A binder for this site on a putative DNA-binding protein from Mycobacteriaceae faced a problem of mixed chemistry. Aromatic and aliphatic side chains shared a largely helical surface with acids, bases and amides, and covering nonpolar groups generally pays only if their polar neighbors keep water or find new partners. All structures here, and the direction of every change in binding, came from computation and were not checked by experiment.

The target sequence was: MDTWEVEQAARIGTEIKDLRGKKTGQWLADRTAELGMKMTRQTITDLENGRRRYVTTAELAVLAAALNVAPIRLIYPGPDYNAPIEVLPGVQERQIEAVQWFSGIRDHGFTDSADGSQSAGLRNEYRENIRELRLWRELFDVYKKISSVVIPRNASADARKAIEARLDAYNDQVHLLRGQLGLEGVDDGG

The starting design, a 66-residue minibinder, was: MSRKIENMANSLSYDYFINAPKPRKPSDITKEEMVEYLRSKGYEVDPDDDETFRQIQEILEETFDA

Structure prediction before any mutation:
Amino acid sequence: MDTWEVEQAARIGTEIKDLRGKKTGQWLADRTAELGMKMTRQTITDLENGRRRYVTTAELAVLAAALNVAPIRLIYPGPDYNAPIEVLPGVQERQIEAVQWFSGIRDHGFTDSADGSQSAGLRNEYRENIRELRLWRELFDVYKKISSVVIPRNASADARKAIEARLDAYNDQVHLLRGQLGLEGVDDGG
Amino acid sequence: MSRKIENMANSLSYDYFINAPKPRKPSDITKEEMVEYLRSKGYEVDPDDDETFRQIQEILEETFDA
């Protein structure tokens, strides 16, 4: 039985091979060179055949770009994201929960004590450690909502007022989030 | 800064700087592009109102300045 990290590297290698499909290992090697970090055909073959102990973050990034997939898709391949995966040595979790934790969307109880005595504190610490990531995601989501608003050219005065009120509410959210990120008032002259 | 100017800048933010096909800077967007975009969203835009476009540009720079 291989160690957790060897098994994870082997799963990533299996996904790399599956995603390249009929394209050759040499094609993939050439693609990595085009992206600025050449991986040799032999390195790719070693990954695909489970002969690597690790996949470096640099390798994961360049391979994901070469295959035109998200790097996280190589780690948590699905297709059934409700199915379990060993997220950490000895820790089983549904793939979707692993994805949410890995990407910073949701904290998870991987570090909870067996009796739960520190769970709330540890989850709050996780959220605090990624505060700016969370706030930037929220800010961009509000900008997306604003960009989807269209004011019809034939809208009544009441309809225009309602749309403007919705935009004003979104603008209040933007103002709050920008304040929390320190983006407001950066002009020292003002 | 009027709420209308802020709404216009925020509308541009997603389509030009977050979900754009290529990386852009606030300096890369022209007034002509802003007018066309904002009118497509239904905003009433006076292309001769240089102060409005300066303020929009300022807001974009505060968020996306490189």
């Amino acid at each position: 039985m291989d160690t957790w990290e060897v098994e994870q590297a082997a799963r990533i290698g299996t996904e790399i091979k599956d995603l390249r499909g009929k394209k050759t290992g040499q094609w993939l090697a050439d693609r990595t060179a085009e992206l600025g970090m050449k991986m040799t055909r032999q390195t790719i073959t070693d990954l695909e055949n489970g002969r690597r102990r690790y996949v470096t973050t640099a390798e994961l990034a360049v391979l994901a770009a070469a295959l035109n997939v998200a790097p996280i898709r190589l780690i948590y391949p699905g297709p059934d994201y409700n199915a379990p995966i060993e997220v950490l040595p000895g820790v089983q979790e549904r793939q979707i929960e692993a994805v949410q934790w890995f990407s910073g969307i949701r904290d998870h109880g991987f570090t909870d004590s067996a009796d739960g005595s520190q769970s709330a504190g540890l989850r709050n610490e996780y959220r605090e450690n990624i505060r700016e990531l969370r706030l930037w995601r929220e800010l961009f989501d509000v900008y997306k909502k604003i960009s989807s608003v269209v004011i019809p050219r034939n809208a009544s005065a009441d309809a225009r007022k309602a749309i403007e009120a919705r935009l004003d509410a979104y603008n209040d959210q933007v103002h709050l989030l920008r304040g929390q990120l320190g983006l407001e008032g950066v002009d020292d002259g003002g | 800064m009027s709420r209308k100017i802020e709404n216009m800048a925020n509308s541009l933010s997603y389509d030009y700087f977050i979900n754009a096909p290529k990386p852009r800077k606030p300096s890369d967007i022209t007034k002509e592009e802003m007018v066309e975009y904002l009118r497509s969203k239904g905003y009433e835009v006076d292309p001769d109102d240089d102060e409005t476009f300066r303020q929009i540009q300022e807001i974009l720079e505060e968020t996306f300045d490189a």

Each mutant was made from, and compared with, the best design at that point, called the parent sequence. Residue numbers above 100 belong to the target, and the rest to the binder.

The N7Y mutant, altered in helix 1, was favored by the calculation. Asn7 had rested against the target's Leu167 and hydrogen-bonded to Asp168. Tyr7 gave up that bond and lay against both Leu167 and Asn171, while the binder's Glu6 lost its hydrogen bond to Asn171. The broad ring probably covered enough surface to repay these polar losses. This mutant became the parent sequence.

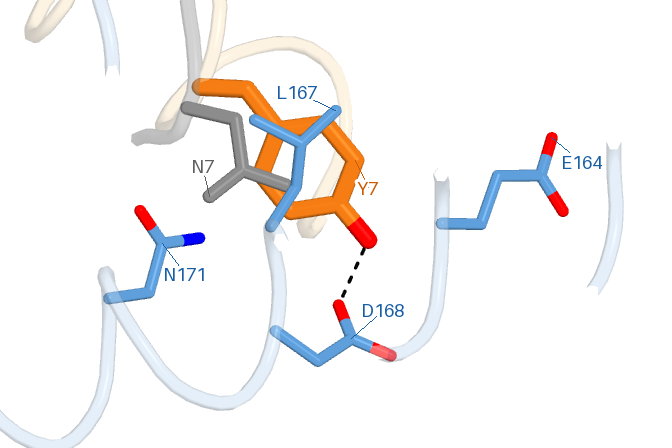
N7Y is shown near Leu167, Asp168 and Asn171, with the old side chain in gray, the new one in orange and target residues in blue. Here and below, any dashes link polar atoms that lie close in one sampled model; a bond that most other predictions lack is treated as absent in the text.

T63I, in helix 3, left predicted binding about the same. Thr63 had only grazed the target's Tyr143 and Arg178. Ile63 settled against Tyr143, but the binder's Ser13 lost its contact with that ring, so the changes may have canceled. The replacement was not kept.

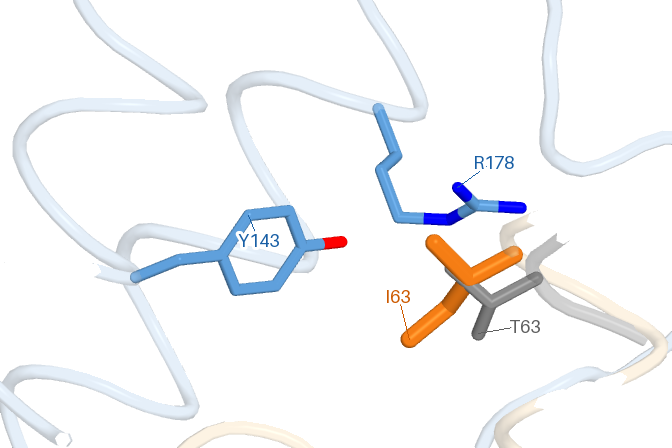
T63I is shown with target residues Tyr143 and Arg178.

The loop mutant Y43T was expected to be a weaker binder. Tyr43 had leaned on the target's Ile151, whereas threonine made no lasting contact, presumably for lack of reach. Some contacts formed elsewhere, but in helix 1, Tyr7 left Leu167, Asn10 left Ile146 and Arg3 lost its salt bridge to Asp168.

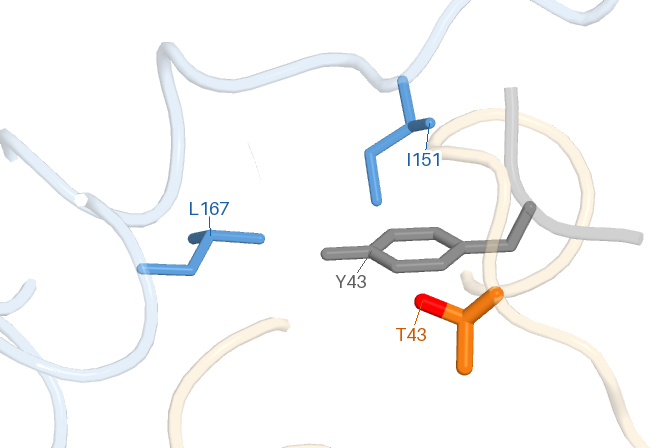
Y43T is shown beside the target's Ile151 and Leu167.

Y43F, at the same position, was neither favored nor disfavored by the calculation. Phenylalanine preserved the contact with Ile151 and also met Leu167. Set beside the threonine result, this suggested that the ring mattered and its hydroxyl was dispensable. The parent sequence retained Tyr43.

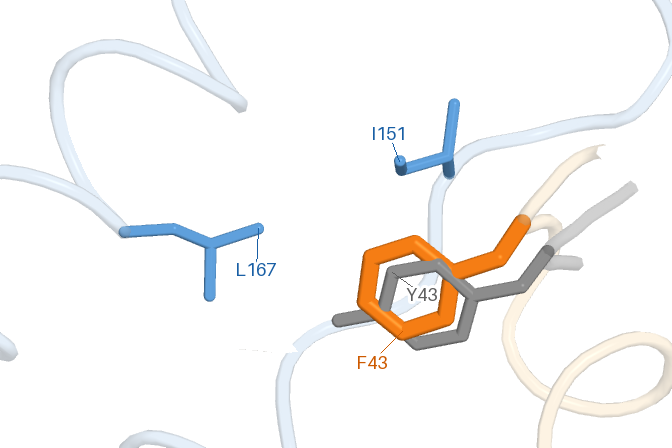
Y43F is shown beside the target's Ile151 and Leu167.

A mutant combining Y7K and I18Y in helix 1 with K41L in helix 2 was strongly disfavored by the calculation. It could not be placed reliably on the target, so its contacts offered no explanation. In the parent sequence, Tyr7 had covered Leu167 and Asn171, Ile18 had fitted against Phe140 and Tyr143, and Lys41 had hydrogen-bonded to the target backbone at Ser147 and Ile151. A charge beside leucine, crowding among rings or a lost hydrogen-bond donor could each have contributed.

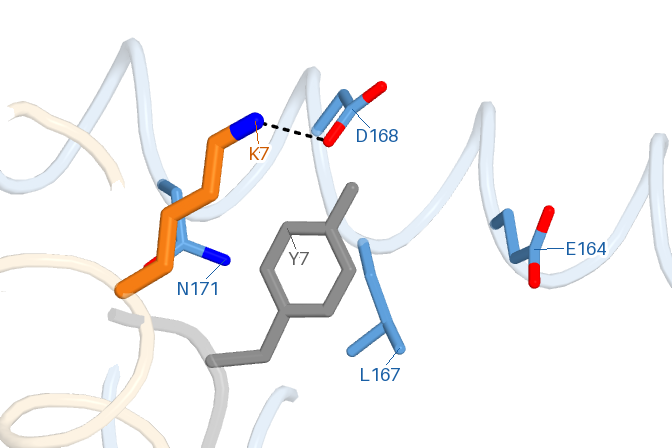
Y7K is shown with the target's Glu164, Leu167, Asp168 and Asn171.

Shortening an acid in helix 1 through E6D gave a mutant expected to be a weaker binder. Glu6 had hydrogen-bonded to the target's His175, and Asp6 bonded to both His175 and Asn171. The contacts did not explain the decline, a reminder that an added hydrogen bond need not bring a net gain.

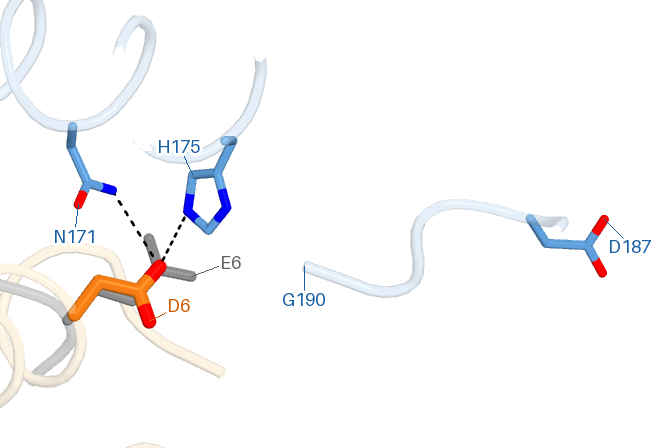
E6D is shown near the target's Asn171 and His175.

Together, M1H, R3Y and E58N made little difference to predicted binding. Position 1, at the chain's start, and position 58, in helix 3, had no persistent target contact before or after. In helix 1, Arg3 had formed salt bridges with Asp168 and Asp172, while Tyr3 lay against the former and hydrogen-bonded to the latter. A positive charge there thus seemed replaceable. None of these replacements was carried forward.

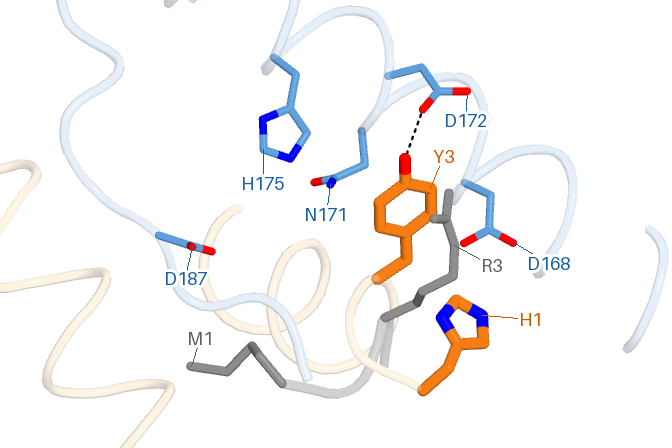
R3Y and M1H are shown with target residues including Asp168, Asn171 and Asp172.

The mutant carrying R3N, N10Y and E62D was expected to be a stronger binder. Asn3 exchanged the arginine's salt bridges for hydrogen bonds to the target's Asp168 and Asn171. Farther along helix 1, Tyr10 surrendered the asparagine's bond to Asn171, stayed against Tyr143 and Ile146, and reached Val174. In helix 3, Asp62 formed a salt bridge with Arg178, which Glu62 had only brushed. The binder's Tyr7 also gained contact with Ile146, and Ser11 with Ser147. Fuller coverage of a nonpolar patch was a plausible cause, although no replacement was tested alone. All three entered the parent sequence.

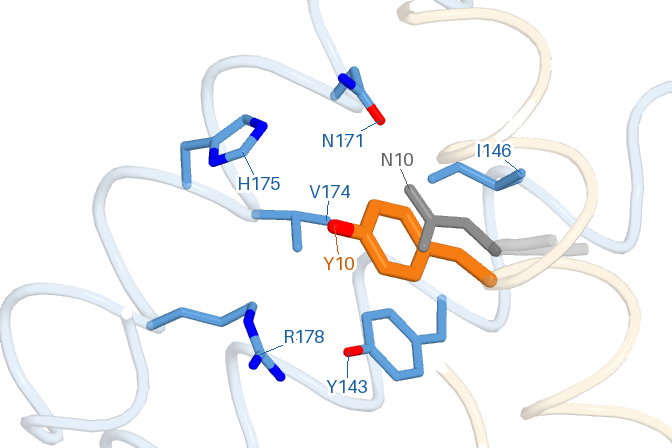
N10Y is shown among the target's Tyr143, Ile146, Asn171 and Val174.

The calculation strongly disfavored Y14D, in helix 1. Tyr14 had spread across the target's Tyr143, Lys144 and Ser147, and the mutant yielded no trustworthy bound arrangement. Although a nearby lysine might seem to invite an acid, the short, charged aspartate probably could not replace the surface that the ring supplied.

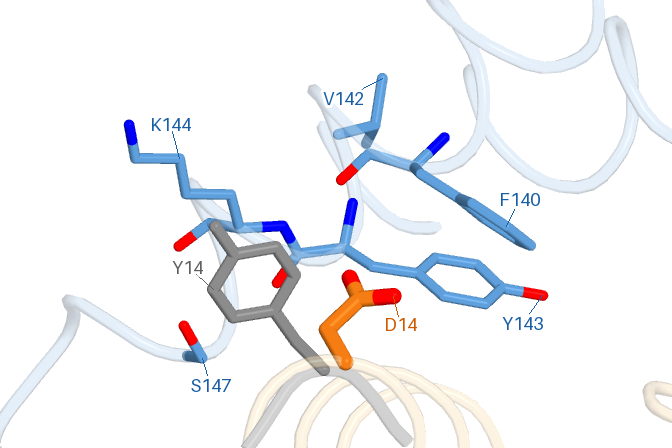
Y14D is laid onto the parent sequence's pose, near the target's Tyr143, Lys144 and Ser147.

With Y7N, Y10N and D62R, the design was expected to be a weaker binder. Asn7 and Asn10 recovered their hydrogen bonds to Asp168 and Asn171, respectively, but position 7 lost Ile146 and Asn171, and position 10 lost Val174. Arg62 could not form the salt bridge to the like-charged Arg178, and Asn3 lost its hydrogen bonds. The result fitted a preference for rings over small amides in helix 1, without separating the three effects.

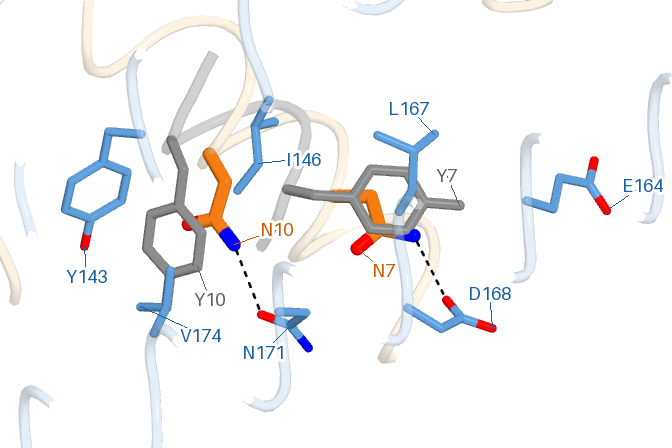
Y10N and Y7N are shown with the target's Ile146, Leu167, Asp168, Asn171 and Val174.

Y43F, made in the newer parent sequence, left the prediction essentially unchanged. Either ring lay against the target's Ile151 and Leu167, again suggesting little role for the hydroxyl. Tyr43 stayed.

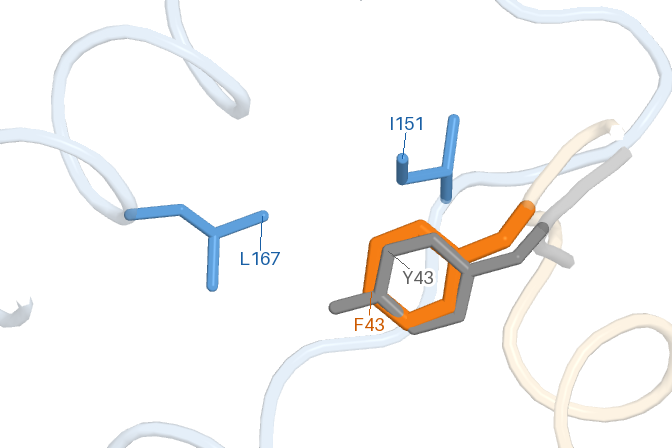
Y43F is shown next to target residues Ile151 and Leu167.

The helix 1 replacements S11M, D15P and I18V produced a mutant expected to be a much weaker binder. Ser11 had sat against Ile146 and Ser147, and the longer Met11 extended to Val149 and Leu167. Val18 kept Phe140 but lost Tyr143, as did the binder's Ser13 its contact with that tyrosine. Position 15 only skimmed Ser147 in either form, yet proline lacks the backbone amide hydrogen that a helix uses. Helix strain, crowding by methionine and poorer coverage of Tyr143 were all possible causes.

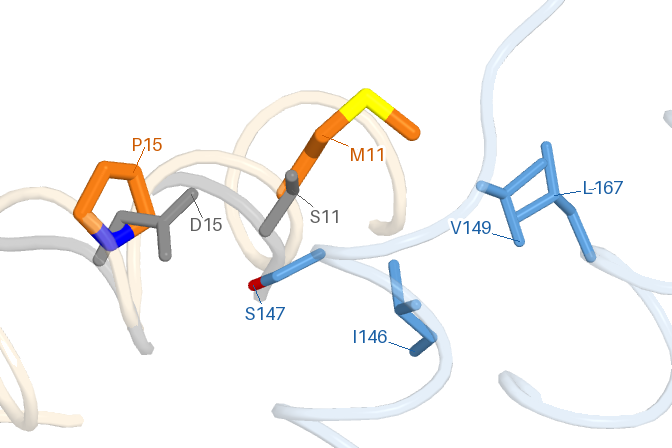
S11M and D15P are shown with the target's Ile146, Ser147, Val149 and Leu167.

The charge reversal D62K was about neutral in the calculation. The salt bridge to Arg178 disappeared, and Lys62 made only glancing contact with the target's Asp187 and Asp188. That bridge therefore seemed to add little, which pointed toward positions 3 and 10 as the source of the earlier gain. Asp62 was retained.

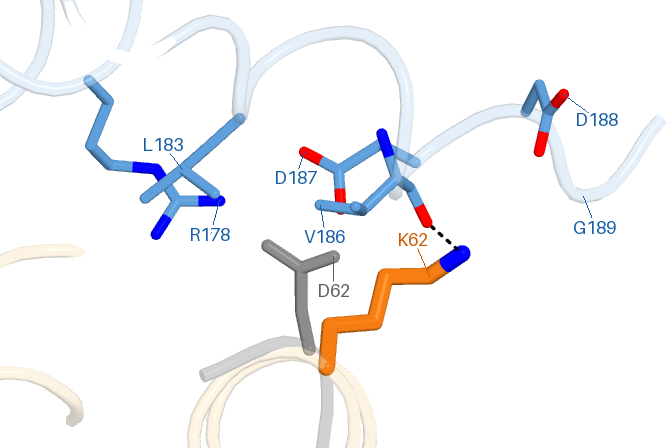
D62K is shown near the target's Arg178, Asp187 and Asp188.

The combination of Y10N, Y16L and Y43F was heavily disfavored by the calculation. Asn10 traded contact with Val174 for a hydrogen bond to Asn171, while the binder's Asn3 and Glu6 lost theirs to that residue. Phe43 kept the loop's contacts and had been neutral alone, and position 16 in helix 1 never steadily met the target. Loss of Tyr10 was thus the likeliest cause, though Leu16 might have affected the binder's own fold.

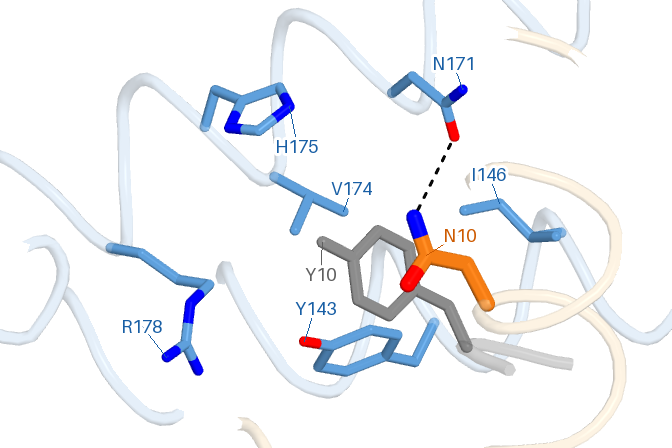
Y10N is shown with the target's Tyr143, Ile146, Asn171 and Val174.

A mutant with Y10N, S11Q and D62E was expected to be a far weaker binder. Here Asn10 kept Val174 and bonded to Asn171, but both it and Tyr7 lost Ile146, and Asn3 again lost its hydrogen bonds. Gln11 bonded to the target backbone at Ile146 and Val149, and Glu62 preserved the bridge to Arg178. These polar contacts apparently did not compensate. Every mutant that removed Tyr10 fared worse, although each carried other replacements too.

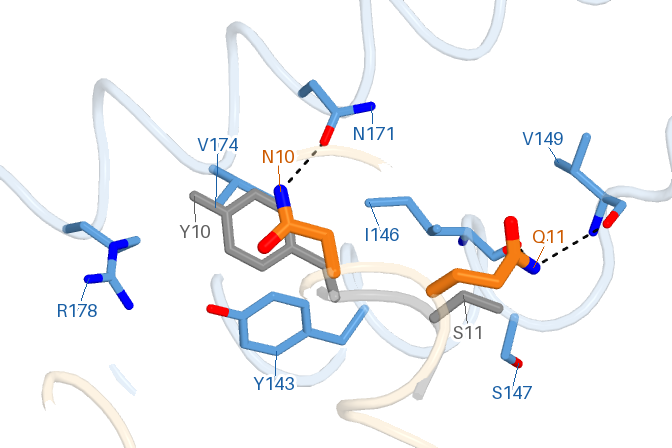
Y10N and S11Q are shown with the target's Tyr143, Ile146, Val149, Asn171 and Val174.

The best design of the series carried R3N, N7Y, N10Y and E62D, and was expected to be a much stronger binder than the start, with a confidently modeled interface. Its sequence was: MSNKIEYMAYSLSYDYFINAPKPRKPSDITKEEMVEYLRSKGYEVDPDDDETFRQIQEILEDTFDA

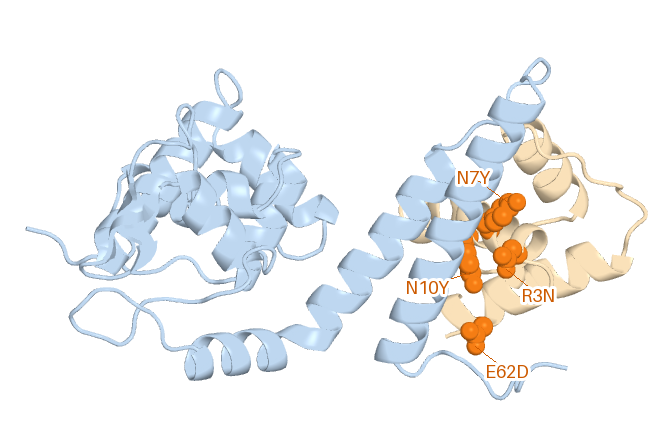
The whole complex is shown with the target in pale blue, the binder in pale orange and the side chains that differ from the start as orange spheres.

The predictions favored a binder whose first helix presented an aromatic stripe: Tyr7 against the target's Ile146, Leu167 and Asn171, Tyr10 against Tyr143, Ile146 and Val174, and Tyr14 against Tyr143, Lys144 and Ser147. They also favored a ring, tyrosine or phenylalanine, at loop position 43 beside Ile151, and glutamate over aspartate at position 6. Ile18 on Phe140 and Tyr143, Lys41 at the target backbone, Ser11 and the hydrogen-bonding Asn3 filled out the interface, though none was varied alone. Positions 62 and 63 tolerated the single replacements tried. The calculations argued against exchanging the rings for small polar or charged side chains, even for an extra hydrogen bond, and, less certainly, against a long side chain at position 11 or a proline within helix 1.